Q: The target is the immunity protein Imm1 from Burkholderiaceae: MIEALKMQYFGGACEMHARQELEAALAQWSGVANDYWLSHGNAKFPALAVMANGPLATAHYFPDARHPGFISIGNVNGLDPEGTSTFFLTDTETTDVANYRVIPIEVAWEAAREFAECSRRPNCIEWIEL

The starting nanobody, numbered sequentially rather than by an antibody scheme, is: QVQLVETGGGLVQAGGSLRLSCAASGNTSGIDIMGWYRQAPGKQRELVAAITMIGFPVYADSVQGRFTISRDNAKNAVYLQMNSLTPEDTAVYFCNALRVSRTGYAGSSYYWGQGTQVTVSS

The two are predicted to dock like this:
């Protein structure tokens, strides 16, 4: 049983009270670039952030307001580990992320499911602490 | 290689404000965190503020509420707005950039600017 999971994204926010609502939200993923911030109840932290662009994502986990966070490590097949992939910070501002920080979107959504069940750093992602 | 150039230091009266700027050039792809450290004579260099590539800021306790760090990714720049300055803020301020390696901190690259003096007089 999860507390209300809150998700903020470009142009909106939603609140989910059950696993089925989360699964419905994830099933609506269209590939359009976005930046999803998840937290529980009225707390801002811990937070899970998923920057998504098509089949690719990069994830950040913030245990509290004073920690610069943890970033994902991945090895997406077909990406040059010395290269970068583009993600959006706003609906118009982009940033380039080193490809060894990039994970498949499916892994990011599994992390979101794990985070929904409890606020700990998801185990399905390998992380580097900043 | 990454080059960091600080500007905006100087002399200011207590209660005043300064804005530091740091521009990064060179191979700036993949920088994970940028920030400001300071070092007063005879003291260890200490973190002042840092900001991640996604804009998440962190602050030392001594500057929380008075200093604001921000970034402009298009310009590869980071800024430190310093308000309500006191003589205890007097130090050389260094811009810092960190690229954490894929294997963690052991292979990380750290880059430092030349430093800019901030002096707060009463």
């Amino acid at each position: 049983m999860i507390e209300a999971l809150k998700m903020q994204y470009f142009g909106g926010a939603c609140e989910m009270h059950a696993r089925q609502e989360l699964e419905a939200a994830l099933a609506q993923w269209s590939g359009v670039a976005n930046d999803y911030w998840l937290s529980h109840g009225n707390a801002k932290f811990p937070a899970l952030a998923v920057m998504a662009n098509g089949p690719l994502a990069t994830a950040h986990y913030f245990p509290d307001a004073r920690h610069p966070g943890f970033i994902s490590i991945g090895n997406v097949n077909g990406l040059d580990p010395e290269g970068t992939s583009t993600f959006f910070l706003t609906d118009t501002e982009t940033t380039d992320v080193a490809n060894y920080r990039v994970i498949p979107i499916e892994v990011a959504w599994e992390a979101a499911r794990e985070f929904a069940e409890c606020s700990r750093r998801p185990n399905c992602i390998e992380w580097i602490e900043l | 290689q990454v080059q960091l150039v600080e500007t905006g230091g100087g002399l200011v009266q207590a209660g005043g404000s300064l804005r530091l700027s740091c521009a990064a050039s060179g191979n700036t792809s993949g920088i994970d965190i940028m920030g400001w450290y300071r070092q007063a004579p005879g003291k260890q260099r200490e973190l002042v503020a840092a900001i991640t590539m996604i804009g998440f800021p962190v602050y030392a306790d001594s500057v929380q509420g008075r200093f604001t760090i921000s970034r402009d990714n298009a310009k590869n720049a980071v800024y430190l707005q310093m308000n309500s300055l006191t003589p205890e803020d007097t130090a050389v301020y260094f811009c810092n950039a960190l690229r954490v390696s894929r294997t963690g901190y052991a292979g990380s690259s750290y880059y430092w600017g030349q430093g800019t003096q901030v002096t707060v007089s009463s």

A: All structures and binding effects discussed here are computed, not measured.

Q: What happens to binding in the mutant that changes the binder's glycine 30 to tryptophan and valine 58 to phenylalanine?

A: It likely goes down, so the starting design remains the reference. In CDR1, Gly30 only grazes the target's Ala98, whereas Trp30 rests against Thr84 and Ala98. In CDR2, Val58 lies along the target loop of Arg66, His67 and Pro68, but Phe58 keeps only Pro68. The ring may fit that loop poorly, though either change could be responsible.

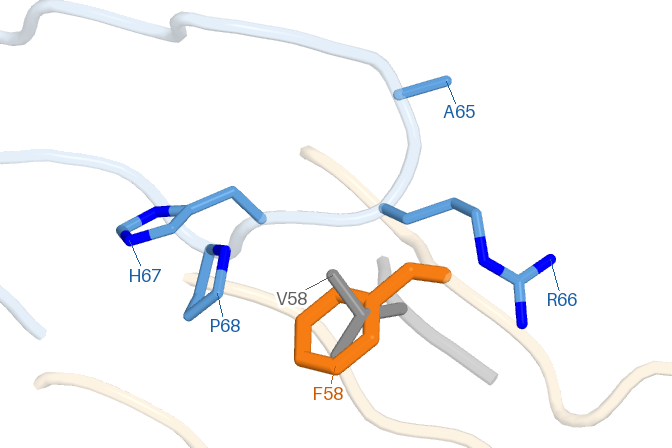
Valine 58 to phenylalanine near the target's Arg66, His67 and Pro68, with the old side chain gray, the new one orange and target residues blue. Each close-up shows one of several predicted models, with close polar atoms joined by dashes; a bond that most other predictions lack is treated as absent in the text.

Q: Is the effect of phenylalanine 56 to tryptophan with arginine 102 to glutamate positive, negative, or null?

A: Negative, by prediction. The binder's Phe56 sits among the target's Phe45, Phe62, Ala65 and Pro68, and Arg102 in CDR3 leans on the target's Tyr100. The mutant cannot be placed reliably, so its contacts are unknown. Tryptophan may be too large for that hydrophobic site, but the charge reversal could also matter.

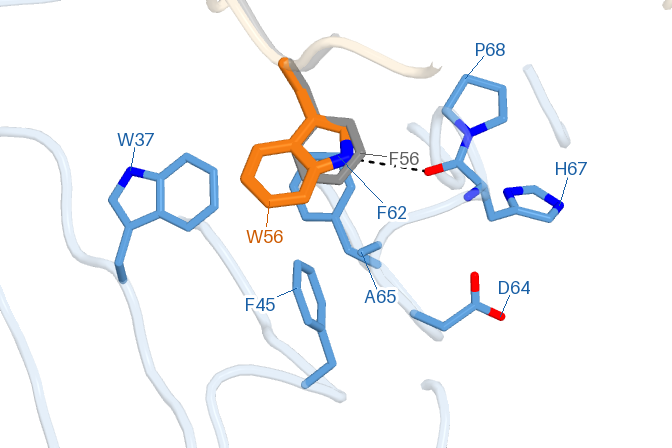
Phenylalanine 56 to tryptophan beside the target's Phe45, Phe62 and Pro68.

Q: Is methionine 53 to tryptophan with glycine 104 to methionine predicted to strengthen or weaken binding?

A: Predicted to weaken it greatly. Met53 in CDR2 touches the target's Val97, and Gly104 in CDR3 just brushes its Ile128. No dependable complex emerges. Both changes add bulk, and losing glycine may also restrict how CDR3 bends.

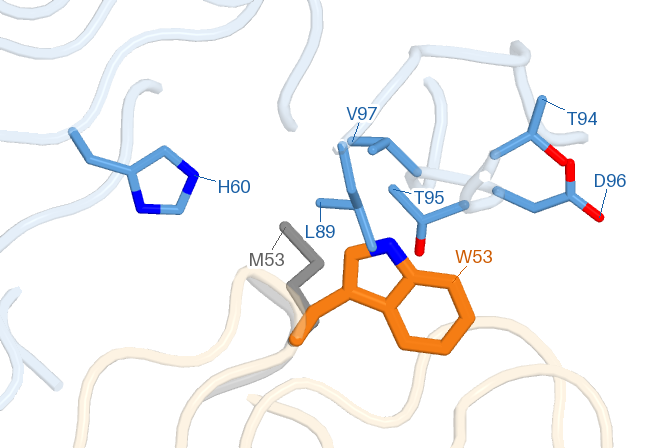
Methionine 53 to tryptophan, overlaid on the reference pose near the target's Thr95 and Val97.

Q: What happens with aspartate 32 to tyrosine and arginine 99 to leucine?

A: Binding likely falls sharply. Asp32 in CDR1 forms a salt bridge with the target's helical Arg101 and touches Leu130, while the binder's Arg99 hardly reaches the target's Tyr100. The mutant's placement is uncertain. Neutral tyrosine cannot make that salt bridge, a plausible cause that this pair does not isolate.

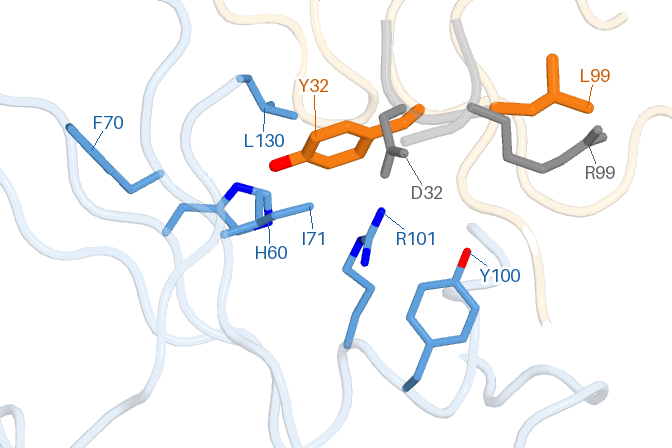
Aspartate 32 to tyrosine and arginine 99 to leucine, overlaid on the reference pose near the target's Tyr100, Arg101 and Leu130.

Q: Is the effect of valine 58 to isoleucine positive, negative, or null?

A: Null, as modelled, and the reference stays. Isoleucine meets the same target residues as valine: Arg66, His67 and Pro68. It keeps the branched, nonpolar shape, and its extra carbon apparently adds little.

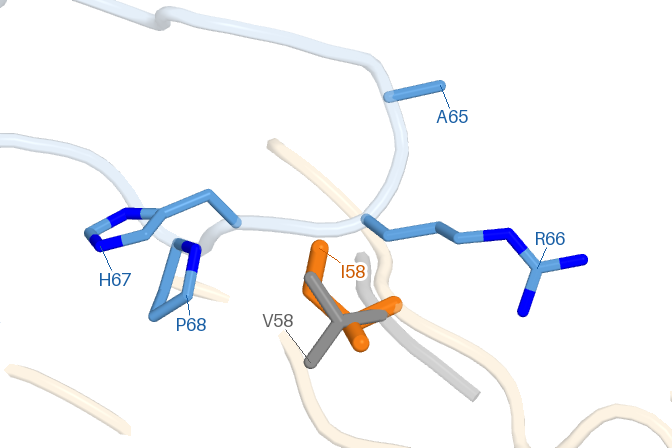
Valine 58 to isoleucine beside the target's Arg66, His67 and Pro68.

Q: Do serine 29 to asparagine, proline 57 to valine and valine 58 to tryptophan together strengthen or weaken binding?

A: They are predicted to weaken it severely, leaving no trustworthy pose. Ser29 and Pro57 have only glancing contact with the target's Thr84 and Ala65, respectively. An aromatic ring at 58 again accompanies a loss, suggesting that the target's Arg66 loop prefers something compact, although removing proline could also loosen CDR2.

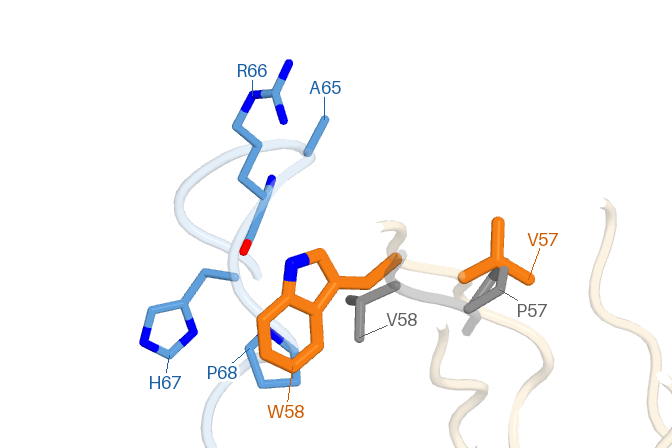
Valine 58 to tryptophan and proline 57 to valine near the target's Ala65 through Pro68.

Q: What happens with aspartate 32 to tyrosine, threonine 52 to valine and tyrosine 105 to phenylalanine?

A: Binding likely drops steeply. In the reference, Thr52 touches the target's Pro68, and Tyr105 in CDR3 lies against the target's Glu129 and Leu130, hydrogen bonding to their backbone. The mutant's contacts cannot be read with confidence. It removes two hydroxyl groups and, once more, the charge facing the target's Arg101, so blame cannot be assigned.

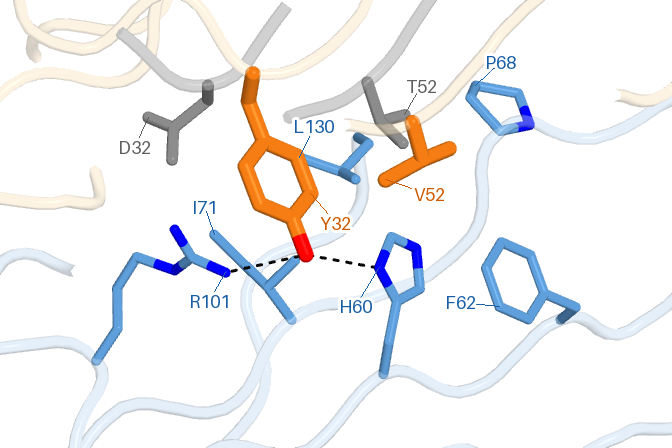
Aspartate 32 to tyrosine and threonine 52 to valine near the target's Pro68, Arg101 and Leu130.

Q: Is the effect of serine 101 to aspartate with arginine 102 to aspartate positive, negative, or null?

A: Positive in the prediction, and this mutant becomes the reference. The contacts do not explain why. Ser101 skims the target's Tyr100, Arg101 and Ile128, while Asp101 skims only Ile128. Asp102 gives up arginine's contact with the target's Tyr100 and finds no stable partner. The binder's Val100 also loses its backbone hydrogen bond to Tyr100, and Tyr105 loses its hold on Leu130. Extra negative charge near the target's Arg101 might help, but that is conjecture.

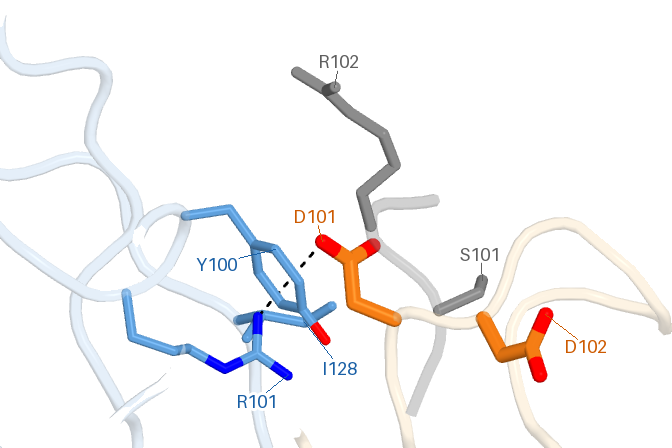
Serine 101 to aspartate and arginine 102 to aspartate near the target's Tyr100, Arg101 and Ile128, with the old binder overlaid on the new pose.

Q: Does glycine 55 to arginine strengthen or weaken binding?

A: It is predicted to strengthen it, and the change is carried forward. Gly55 in CDR2 has no lasting contact with the target. Arginine lays its long side chain against the target's Leu89 and forms a salt bridge with Glu93. This change stands alone, so the gain belongs to it, probably through those new contacts.

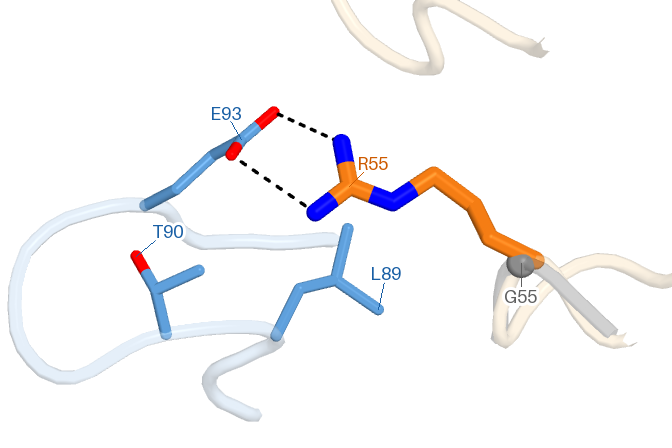
Glycine 55 to arginine beside the target's Leu89, Thr90 and Glu93.

Q: What happens with serine 29 to arginine, phenylalanine 56 to aspartate and arginine 99 to glycine?

A: Binding likely goes far down, and the binder has no well-defined position. Ser29 and Arg99 are marginal contacts, but in this reference Phe56 nestles among the target's Trp37, Phe45, Phe62 and Ala65. Putting a small charged group in that aromatic site should be costly, making it the leading suspect.

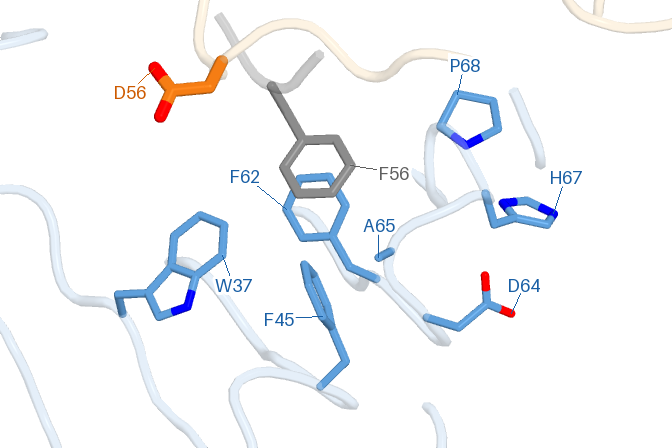
Phenylalanine 56 to aspartate near the target's Trp37, Phe45 and Phe62.

Q: On this reference, is the effect of valine 58 to isoleucine positive, negative, or null?

A: Null again in the prediction, so valine stays. Both side chains lie along the target's Arg66, His67 and Pro68, which seem to accept either equally.

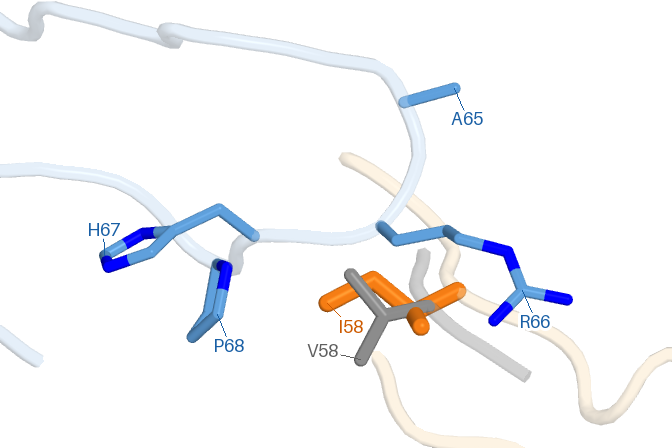
Valine 58 to isoleucine next to the target's Ala65 through Pro68.

Q: Do isoleucine 33 to methionine, threonine 52 to aspartate and isoleucine 54 to leucine strengthen or weaken binding?

A: They are predicted to weaken it greatly. Ile33 touches the target's Pro68 and Leu130, Thr52 also meets Pro68, and Ile54 sits against the strand residues Trp37, Met51, His60 and Phe62. No credible arrangement is found for the mutant. A charge beside Pro68 may be unwelcome, or this nonpolar surface may need isoleucine's particular shape.

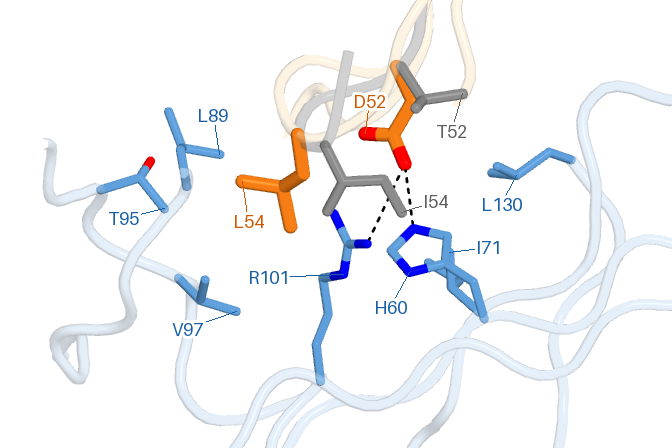
Isoleucine 54 to leucine and threonine 52 to aspartate, with the target's His60, Ile71 and Leu89 among the residues drawn.

Q: What happens with aspartate 32 to glutamate?

A: Binding likely stays put, and aspartate is retained. Glutamate preserves the salt bridge with the target's Arg101 and the contact with Leu130, and also reaches Ile71. Elsewhere, the binder's Ile54 gains the target's Leu89, and Val100 trades its backbone hydrogen bond with Arg101 for one with Tyr100. Charge seems to matter more than length at 32.

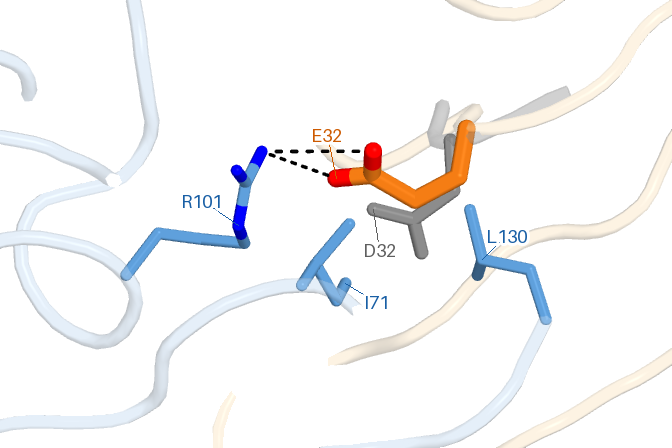
Aspartate 32 to glutamate beside the target's Ile71, Arg101 and Leu130.

Q: Is the effect of the binder's aspartate 101 to arginine positive, negative, or null?

A: Null by prediction, so the reference holds. Aspartate only brushes the target's Ile128, and arginine only brushes Ile128 and Tyr100, while the neighboring Asp102 loses a contact it has with Tyr100 in this reference. Tolerance of a charge reversal suggests that position 101 contributes little directly.

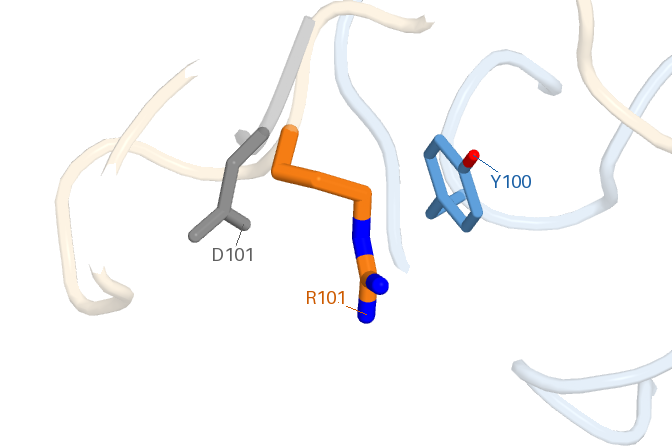
Aspartate 101 to arginine near the target's Tyr100.

Q: Do aspartate 32 to valine, isoleucine 54 to phenylalanine and aspartate 102 to tyrosine strengthen or weaken binding?

A: They are predicted to weaken it severely, with no reliable pose. In this reference Asp102 touches the target's Ile73 and Tyr100 and, like Asp32, forms a salt bridge with its Arg101. The mutant removes both charges and may also crowd the strand surface under Ile54. Any of these could contribute.

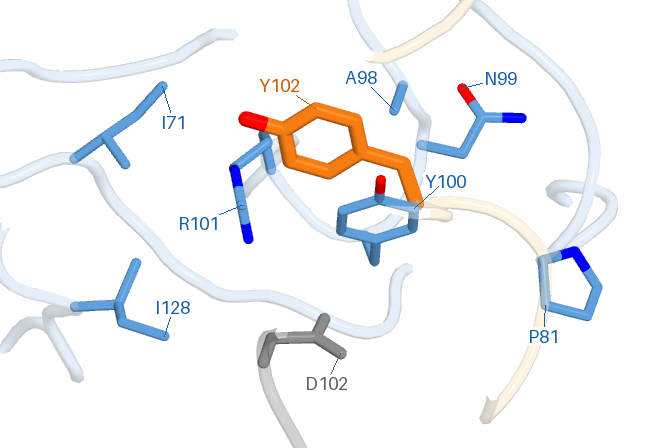
Aspartate 102 to tyrosine, overlaid on the reference pose near the target's Tyr100, Arg101 and Ile128.

Q: What happens with methionine 53 to phenylalanine, aspartate 102 to arginine and tyrosine 105 to arginine?

A: Binding likely goes up, making this the new reference. Phe53 keeps methionine's contacts with the target's Ile71 and Val97 and adds Thr95. Arg102 gives up Ile73 and the salt bridge but still leans on the target's Tyr100. Tyr105 has drifted out of steady contact, whereas Arg105 touches the target's Leu130 and hydrogen bonds to its backbone.

Elsewhere in the binder, Ile54 gains the target's Leu89 as Arg55 loses it, Val100 leaves Ile128, and Asn73 loses a hydrogen bond to Thr95. Fuller packing at 53 and the anchor at 105 may outweigh these losses, but no single change can be credited.

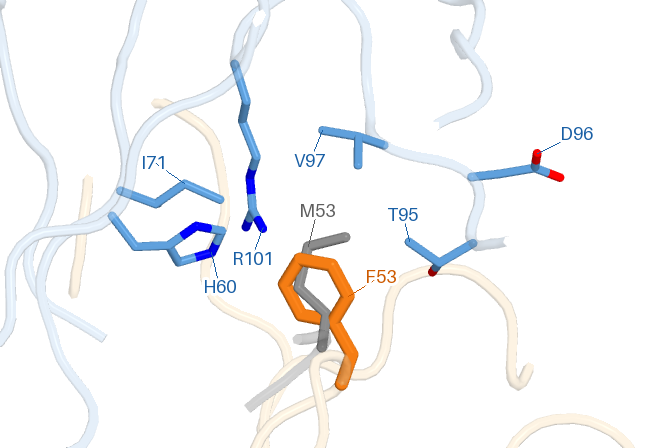
Methionine 53 to phenylalanine beside the target's Ile71, Thr95 and Val97.

Q: Which design is best overall?

A: That mutant, which has a confidently modelled interface and is predicted to bind far better than the start. It carries Phe53, Arg55, Asp101 and Arg105, with position 102 back at its original arginine: QVQLVETGGGLVQAGGSLRLSCAASGNTSGIDIMGWYRQAPGKQRELVAAITFIRFPVYADSVQGRFTISRDNAKNAVYLQMNSLTPEDTAVYFCNALRVDRTGRAGSSYYWGQGTQVTVSS

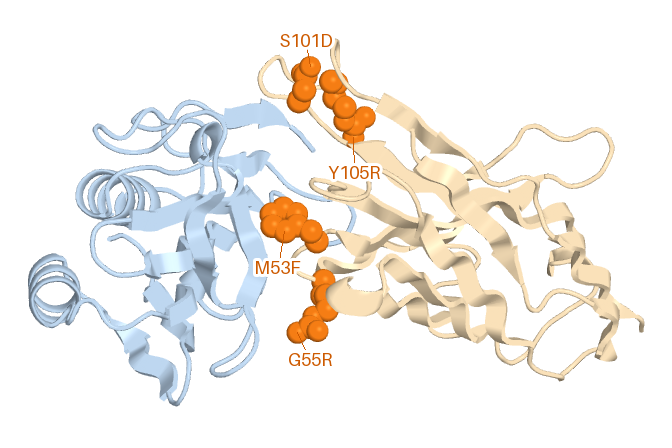
The final complex, with the target pale blue, the binder pale orange and side chains that differ from the start as orange spheres.

Q: What does this target want from a binder?

A: The predictions favor a hydrophobic CDR2 core: Phe53 against the target's Ile71, Thr95 and Val97; Ile54 against Met51, His60, Phe62 and Leu89; and Phe56 against Phe45, Phe62 and Pro68. The binder's Ile33 and Thr52 also cover Pro68, and valine or isoleucine suits 58.

Around that core they favor complementary charges: aspartate or glutamate at 32 for the target's Arg101, arginine at 55 for Glu93, and the framework's Asp61, never varied, for Arg66. In CDR3, Val100 makes backbone hydrogen bonds with the target's Tyr100 and Arg101, Arg102 leans on Tyr100, and Arg105 holds Leu130. The binder's position 101 accepts either charge.

They disfavor a neutral residue at 32, tryptophan at 53 or 56, aspartate at 52 or 56, replacing Ile54, and aromatic rings at 58. Each of these warnings comes from mutants with several changes, so it is less certain than the predicted gain from arginine at 55.